Editing an antibody against ThiS

The target is thiamine biosynthesis protein ThiS from Colwelliaceae: MPTAKPQTASINIFINGESISLTDSSNNTLTDALTIYQQQNTALSNFALALNGEFISRADHPNTALKPNDSIDIFAPIQGG

The starting antibody Fv, with each chain numbered sequentially, is: VH: DVQLQESGPSLVKPSQTLSLTCSVTGDSVSRHSWSWIRKFPGNRLEYMGYVDSDGDTTYNPSLKSRISITRDTSKNQYYLDLNSVTTEDTATYYCANNNLGYWGQGTLVTVSA VL: DIVLTQSPATLSVTPGNSVSLSCRASQSIEIQLHWYQQKSHESPRLLIKFANILESGIPSRFSGSGSGTDFTLSINSVETEDFGMYFCQQSEKSPRTFGGGTKLEIK

Here is the predicted structure of the unmutated complex.
């Protein structure tokens, strides 16, 4: 599979079941997806993230490329502690 | 169940390259990210770097000029090369998956003249 | 690099008593803090991920709390199998870093 620069065409991914289009992103990373998600939703803090069922640490977000139809689950802190 | 096993020499001379192998069973090396960690005498742990499912690597900047992590998906193995070692590289080396939930047994590598 | 400072360095406890171990980060790491146990001659074992999520198979007497810079690992009613080293590890920023460890030993 050749490594290619991301095209300007959009890819679709899911965050907590919500469809998000990644357009004009040069790398389509988890960081890029979360930036777009937070523009459309409540700002996130203190969260854990799973990509296709696997937990991904924040340090890895900038280097984690997304593919069409990837599924992201965000787990917010539990209130009550 | 995922299992990881380190193998390689236990003694390396200064200025040589330290080379280790991690053999993975129960999962495919090509489908996930895989890490190297080392523990120095005195219980100090250092995260060295990882190789991802696309074969791209991310290294601890303190090691960037000396470290190489590679893989052979046909053997289901990944590798650590650490160049130009000194006695300060004496440590127990661990392979692990990227979220550090599965670790190998660890292998002690002594760097000594 | 983000420095994680664990205290105390050594904690002596009689089995059956409860203990708390501290990990403090040099800057906010939100909840990107994980706890490991390492017994003599064993590999590290993940206990708690993302500050308070218990790893599958870990006894419920282990719990984690905190966010930002101050984190705590709690062990309710210490068992003899719990003695060993405990490390925190942050994954907020590269490079990932570990704390210096707390040794939990029998009193």
């Amino acid at each position: 599979m050749p490594t290619a620069k991301p095209q300007t065409a959009s890819i679709n991914i899911f965050i907590n079941g919500e469809s998000i289009s990644l357009t004009d992103s040069s790398n389509n990373t988890l960081t890029d997806a979360l930036t777009i998600y937070q523009q459309q939703n409540t700002a996130l803090s203190n969260f854990a993230l799973a990509l296709n069922g696997e937990f991904i640490s924040r340090a890895d977000h900038p280097n984690t490329a997304l593919k069409p139809n990837d599924s992201i689950d965000i787990f917010a802190p539990i209130q009550g502690g | 169940d995922v299992q990881l096993q380190e193998s390689g020499p236990s003694l390396v001379k200064p200025s040589q390259t330290l080379s280790l192998t991690c053999s993975v069973t129960g999962d495919s090396v090509s489908r996930h990210s895989w890490s190297w960690i080392r523990k120095f005498p005195g219980n100090r742990l250092e995260y060295m770097g990882y190789v991802d499912s696309d074969g791209d690597t991310t290294y601890n900047p303190s090691l960037k000029s000396r470290i190489s992590i590679t893989r052979d998906t046909s053997k289901n193995q990944y590798y650590l090369d650490l160049n130009s070692v000194t006695t300060e590289d004496t440590a127990t080396y661990y392979c692990a998956n990227n979220n550090l939930g599965y670790w190998g047994q660890g292998t002690l590598v002594t760097v000594s003249a | 690099d983000i420095v994680l400072t664990q205290s105390p360095a050594t904690l002596s406890v009689t089995p059956g008593n409860s203990v708390s171990l501290s990990c403090r980060a040099s800057q906010s790491i939100e909840i990107q803090l994980h706890w490991y146990q390492q017994k003599s001659h064993e590999s590290p074992r993940l206990l708690i991920k993302f500050a308070n999520i218990l790893e599958s198979g870990i006894p419920s007497r282990f719990s984690g709390s905190g966010s930002g810079t101050d984190f705590t690992l709690s062990i309710n009613s210490v068992e003899t199998e719990d003695f060993g080293m405990y490390f925190c590890q942050q994954s907020e920023k590269s490079p990932r870093t570990f704390g210096g460890g707390t040794k939990l030993e029998i009193k």

Every structure and outcome here is a computed prediction, with no binding measurement behind it.

Round 1: what does light-chain I31M/Q32F do?

Prediction: The pair scores far below the starting design and is dropped. In CDR-L1, Ile31 rests against target Asn46 and Phe47, while Gln32 lies along target Arg58 and hydrogen-bonds to the backbones of Phe47 and Arg58. A phenylalanine side chain cannot make those bonds. The variant has no reliable pose, however, and this round cannot separate the two edits.

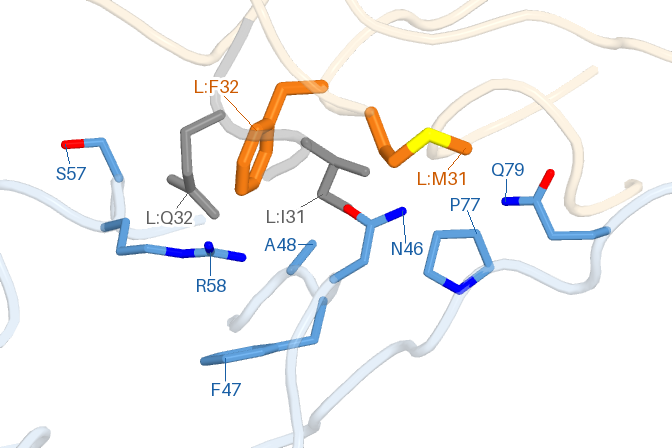
Light-chain I31M/Q32F near target Asn46, Phe47 and Arg58, with old side chains gray, new ones orange and target residues blue. Only one of the repeated predictions is pictured each time, with dashes for its possible hydrogen bonds; the text goes by what most predictions agree on, which may be fewer bonds.

Round 2: how does light-chain F50R/S91D fare?

Prediction: It ranks lower, so the start remains the running best. Phe50 in CDR-L2 covers target Ala48 and Phe55. Ser91 in CDR-L3 hydrogen-bonds to target Ser57 and pairs backbone to backbone with Ala59. The variant's placement is uncertain, but charges at these close, uncharged contacts could be costly at either position.

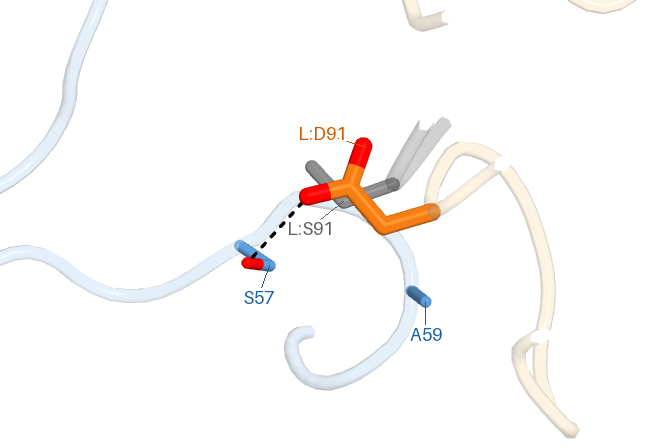
Light-chain S91D beside target Ser57 and Ala59.

Round 3: what about light-chain F50K?

Prediction: The edit is strongly harmful and is discarded. Lysine replaces the ring over target Ala48 and Phe55 with a flexible, charged chain, and no convincing pose emerges. That greasy patch probably offers little to repay a charge for leaving water.

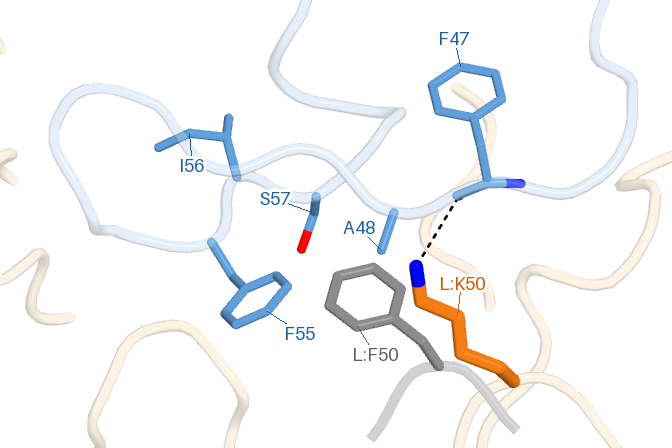
Light-chain F50K with target Ala48 and Phe55.

Round 4: what happens with light-chain I31M alone?

Prediction: It scores below the running best and is not kept. The pose is unresolved, though compact, branched isoleucine may fit target Asn46 and Phe47 better than the longer methionine. The loss is smaller than in round 1, suggesting that Q32F added harm there.

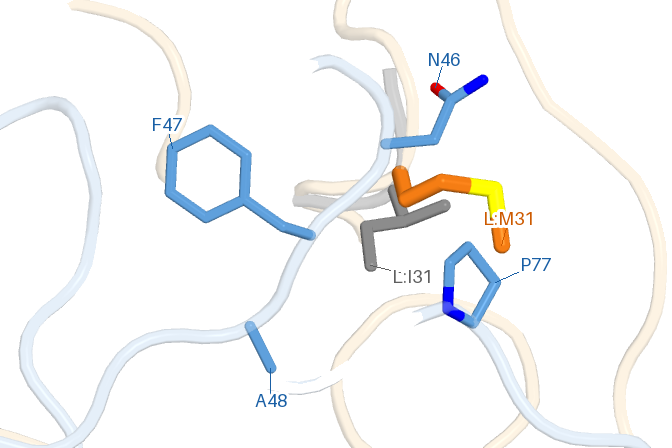
Light-chain I31M next to target Asn46 and Phe47.

Round 5: how does light-chain S94D compare?

Prediction: It ranks far higher and becomes the running best. This CDR-L3 position only grazes target Ala59, before and after, so its own contacts do not explain the gain. Elsewhere, light-chain Ile31 now reaches target Ala48 and light-chain Ile53 meets target Phe55, which may reflect a small shift in how the antibody sits.

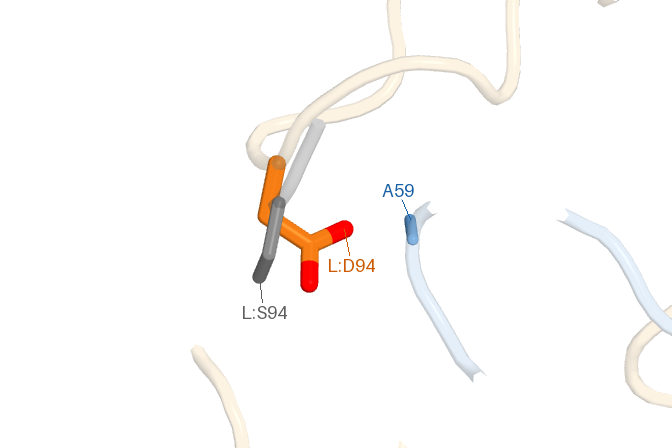
Light-chain S94D near target Ala59.

Round 6: what comes of heavy-chain Y50K with light-chain I53M?

Prediction: The pair is helpful, and both edits carry forward. In the preceding design, heavy-chain Tyr50 in CDR-H2 hardly reaches target Asp60, whereas lysine forms a salt bridge with it. In CDR-L2, Met53 lies against target Phe55 as isoleucine did. The bridge is a plausible source of the gain, but neither edit is tested alone. Light-chain Asp94 also now sits close to target Asp60, a potential repulsion.

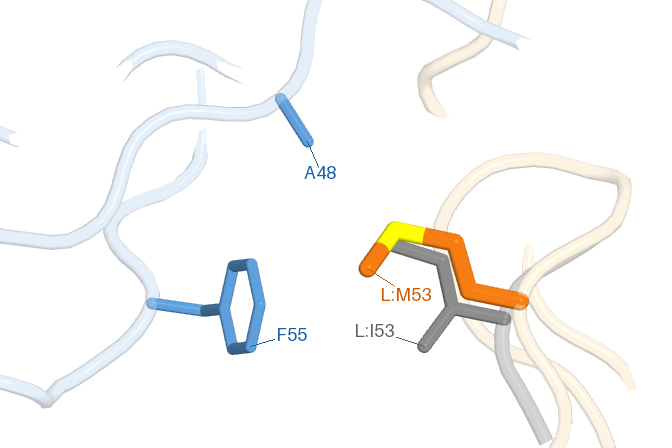
Light-chain I53M with target Ala48 and Phe55.

Round 7: what is the effect of light-chain D94L/R96M?

Prediction: The pair ranks level with the running best, which stays in place. Leu94 removes the negative charge near target Asp60 and settles against target Ala59. Met96, also in CDR-L3, gives up arginine's salt bridge to Asp60 and only brushes those two residues. Less repulsion and new packing may offset the lost attraction.

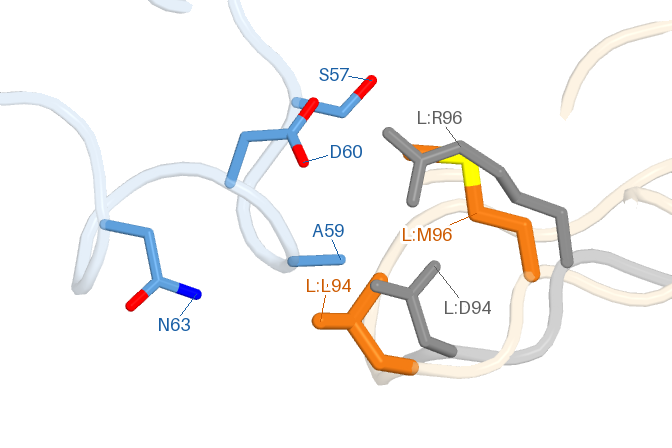
Light-chain D94L/R96M around target Ala59 and Asp60.

Round 8: how does heavy-chain N98R turn out?

Prediction: It scores far below the running best and is set aside. Asn98 in CDR-H3 hydrogen-bonds to target Asp60. Arginine might seem a natural partner for that acid, but the variant finds no dependable pose. Perhaps the long side chain lacks room, or crowds the positive charges of heavy-chain Lys50 and light-chain Arg96.

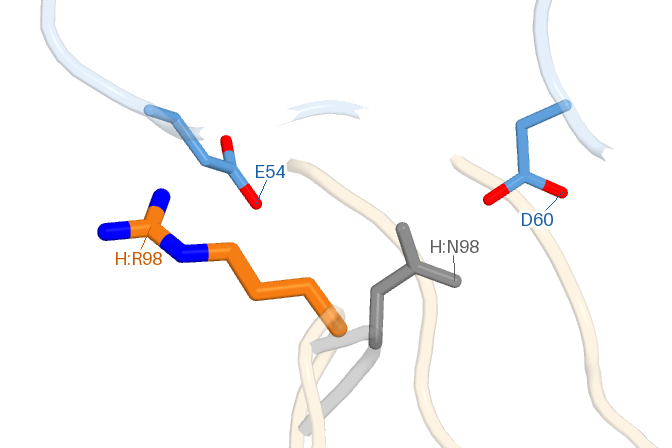
Heavy-chain N98R near target Glu54 and Asp60, with the variant laid onto the earlier design's pose.

Round 9: where does light-chain R96Q rank?

Prediction: Far lower, so Arg96 stays. Neutral glutamine cannot keep the salt bridge to target Asp60, and the pose becomes uncertain. Round 7 tolerated losing this arginine, but also removed light-chain Asp94. Arg96 may therefore matter most while that acid is there to be balanced, although methionine and glutamine could simply fit differently.

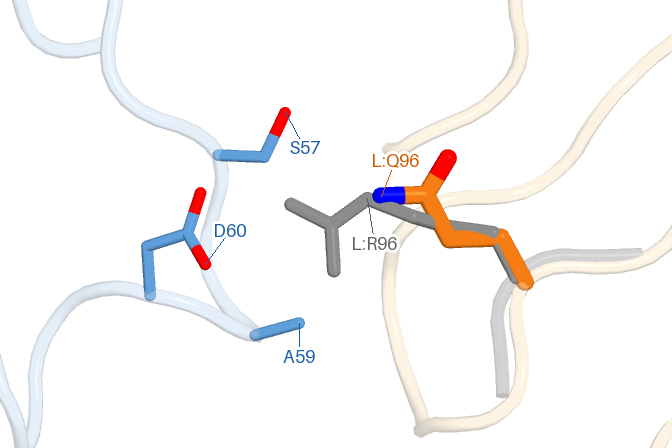
Light-chain R96Q by target Ser57, Ala59 and Asp60, with the variant overlaid on the earlier design's pose.

Round 10: what does light-chain Q32W/K49L bring?

Prediction: The combination is very harmful and is dropped, with no trustworthy pose to inspect. Bulky tryptophan is unlikely to reproduce Gln32's hydrogen bonds to the backbones of target Phe47 and Arg58. Leucine shortens the framework residue Lys49, which leans on target Phe55. Both aromatic replacements of Gln32 accompany large losses, but each comes with a second edit.

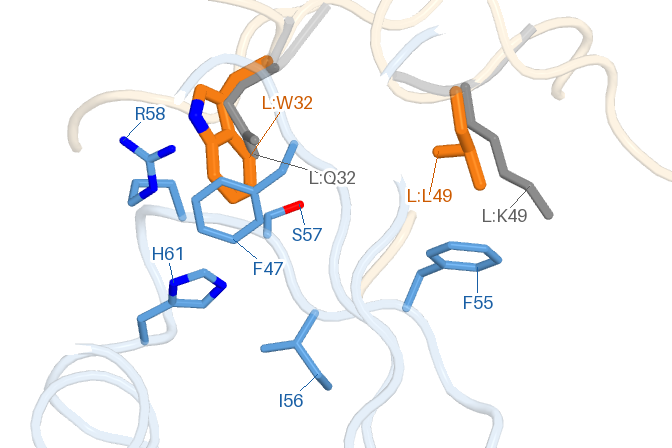
Light-chain Q32W/K49L among target Phe47, Phe55 and Arg58, with the variant placed on the earlier design's pose.

Round 11: how about light-chain F50T?

Prediction: It ranks far below the running best, and Phe50 is retained. Phenylalanine by now touches target Ala48, Phe55 and Ser57, while threonine touches Ala48, Phe55 and Phe75. Light-chain His34 gains contact with target Phe55, but light-chain Lys49 and Met53 lose it, and light-chain Asn52 loses a hydrogen bond to the backbone of target Ile78. The large ring seems to hold its neighbors in position.

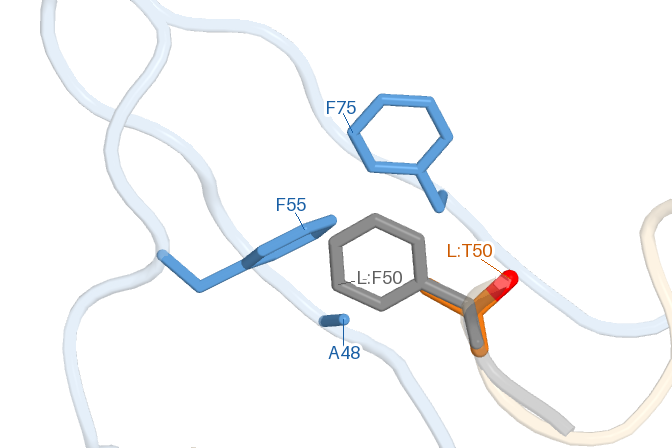
Light-chain F50T with target Ala48, Phe55 and Phe75, with the old binder laid onto the new pose.

Round 12: and light-chain F50Y?

Prediction: This edit scores far lower and is not adopted. Tyrosine adds only a hydroxyl to the ring over target Ala48, Phe55 and Ser57, yet the variant has no clear placement. Together with the other replacements here, this suggests a snug site that favors a large, wholly nonpolar side chain.

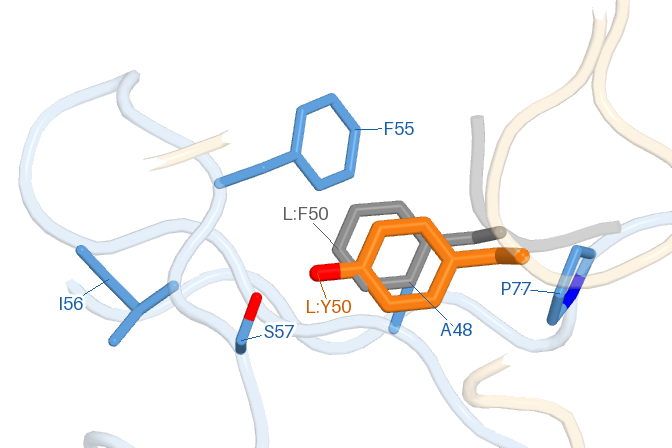
Light-chain F50Y beside target Ala48, Phe55 and Ser57.

Round 13: what follows from heavy-chain S33R?

Prediction: The variant ranks higher and takes over as the running best. Ser33 in CDR-H1 has no lasting contact with the target. Arginine lies against target Asp60, forms a salt bridge with it, and hydrogen-bonds to target Thr64 and the backbone of Asn63. Unlike N98R, this edit adds contacts without replacing an existing one, which may explain the difference.

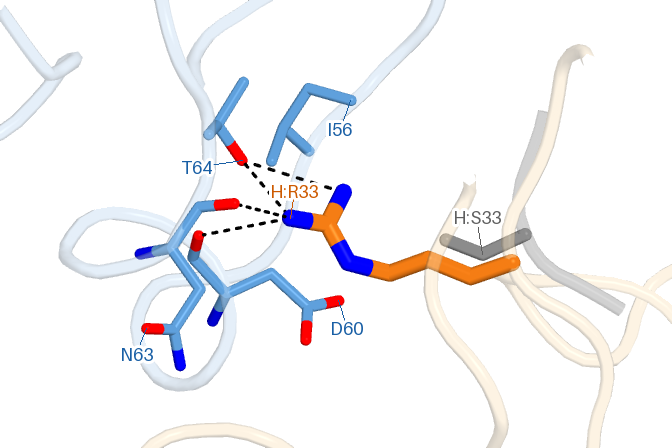
Heavy-chain S33R with target Asp60, Asn63 and Thr64.

Round 14: how does heavy-chain H32F do?

Prediction: It is harmless but no real improvement, so His32 remains. In CDR-H1, histidine hydrogen-bonds to target Glu54, whereas phenylalanine just rests against it. The position appears to accept either kind of contact.

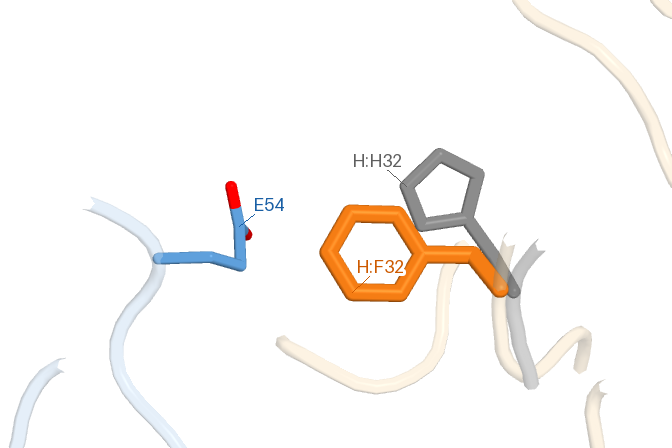
Heavy-chain H32F next to target Glu54.

Round 15: what does light-chain E30T do?

Prediction: It scores about the same and is not carried forward. Glu30 in CDR-L1 touches target Ser45 and Asn46, hydrogen-bonds to the Asn46 backbone and forms a salt bridge with target Arg58. Threonine keeps the Ser45 contact and hydrogen-bonds to Arg58 instead. Light-chain Ile31 also loses contact with target Ala48, and light-chain Glu92 no longer packs against Arg58. This salt bridge seems replaceable, perhaps because water weakens it.

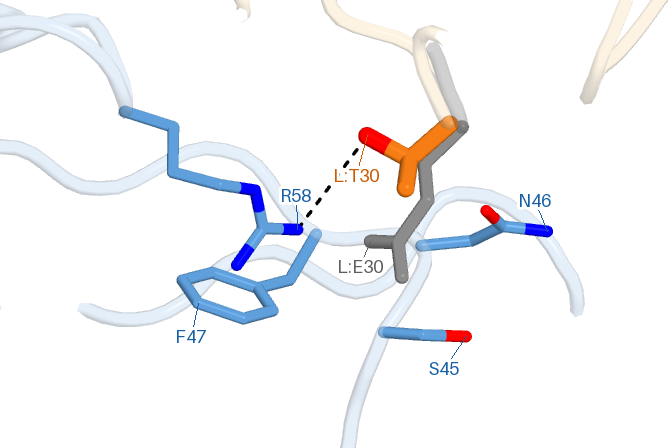
Light-chain E30T near target Ser45, Asn46 and Arg58.

The overall best is the round 13 design, which carries heavy-chain S33R/Y50K and light-chain I53M/S94D. It ranks far above the start and has a confidently predicted interface.

Its sequence is: VH: DVQLQESGPSLVKPSQTLSLTCSVTGDSVSRHRWSWIRKFPGNRLEYMGKVDSDGDTTYNPSLKSRISITRDTSKNQYYLDLNSVTTEDTATYYCANNNLGYWGQGTLVTVSA VL: DIVLTQSPATLSVTPGNSVSLSCRASQSIEIQLHWYQQKSHESPRLLIKFANMLESGIPSRFSGSGSGTDFTLSINSVETEDFGMYFCQQSEKDPRTFGGGTKLEIK

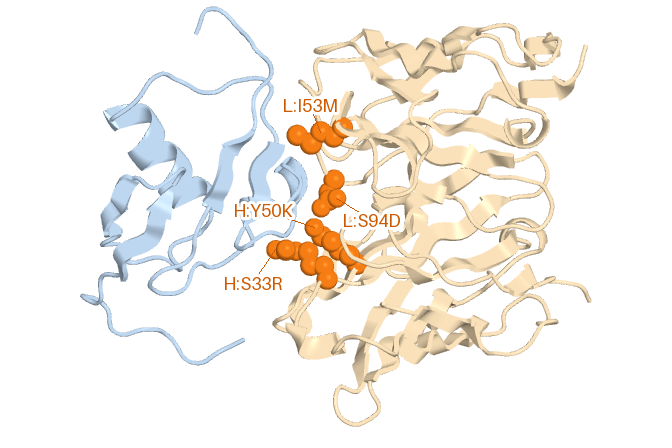
The final complex, with the target pale blue, the binder pale orange and side chains that differ from the start as orange spheres.

So what does ThiS want from a binder? The predictions favor positive side chains around target Asp60, supplied by heavy-chain Arg33 and Lys50 and light-chain Arg96. Placement matters: they disfavor arginine at heavy-chain 98, and glutamine at light-chain 96 while Asp94 is present. Asp94 itself brings a large predicted gain that its own contacts leave unexplained.

Over target Ala48 and Phe55, the predictions favor phenylalanine at light-chain 50, flanked by light-chain Lys49 and Met53. Charged, small and hydroxyl-bearing replacements for that ring all fare poorly. Beside target Asn46 and Phe47, they prefer isoleucine to methionine at light-chain 31.

Along target Phe47 and Ser57 to Ala59, they favor keeping the hydrogen bonds of light-chain Gln32 and Ser91, and avoiding aromatics at 32 and an acid at 91, though that evidence comes from paired edits. Heavy-chain 32 and light-chain 30 look more forgiving, each accepting a different side chain with little predicted change.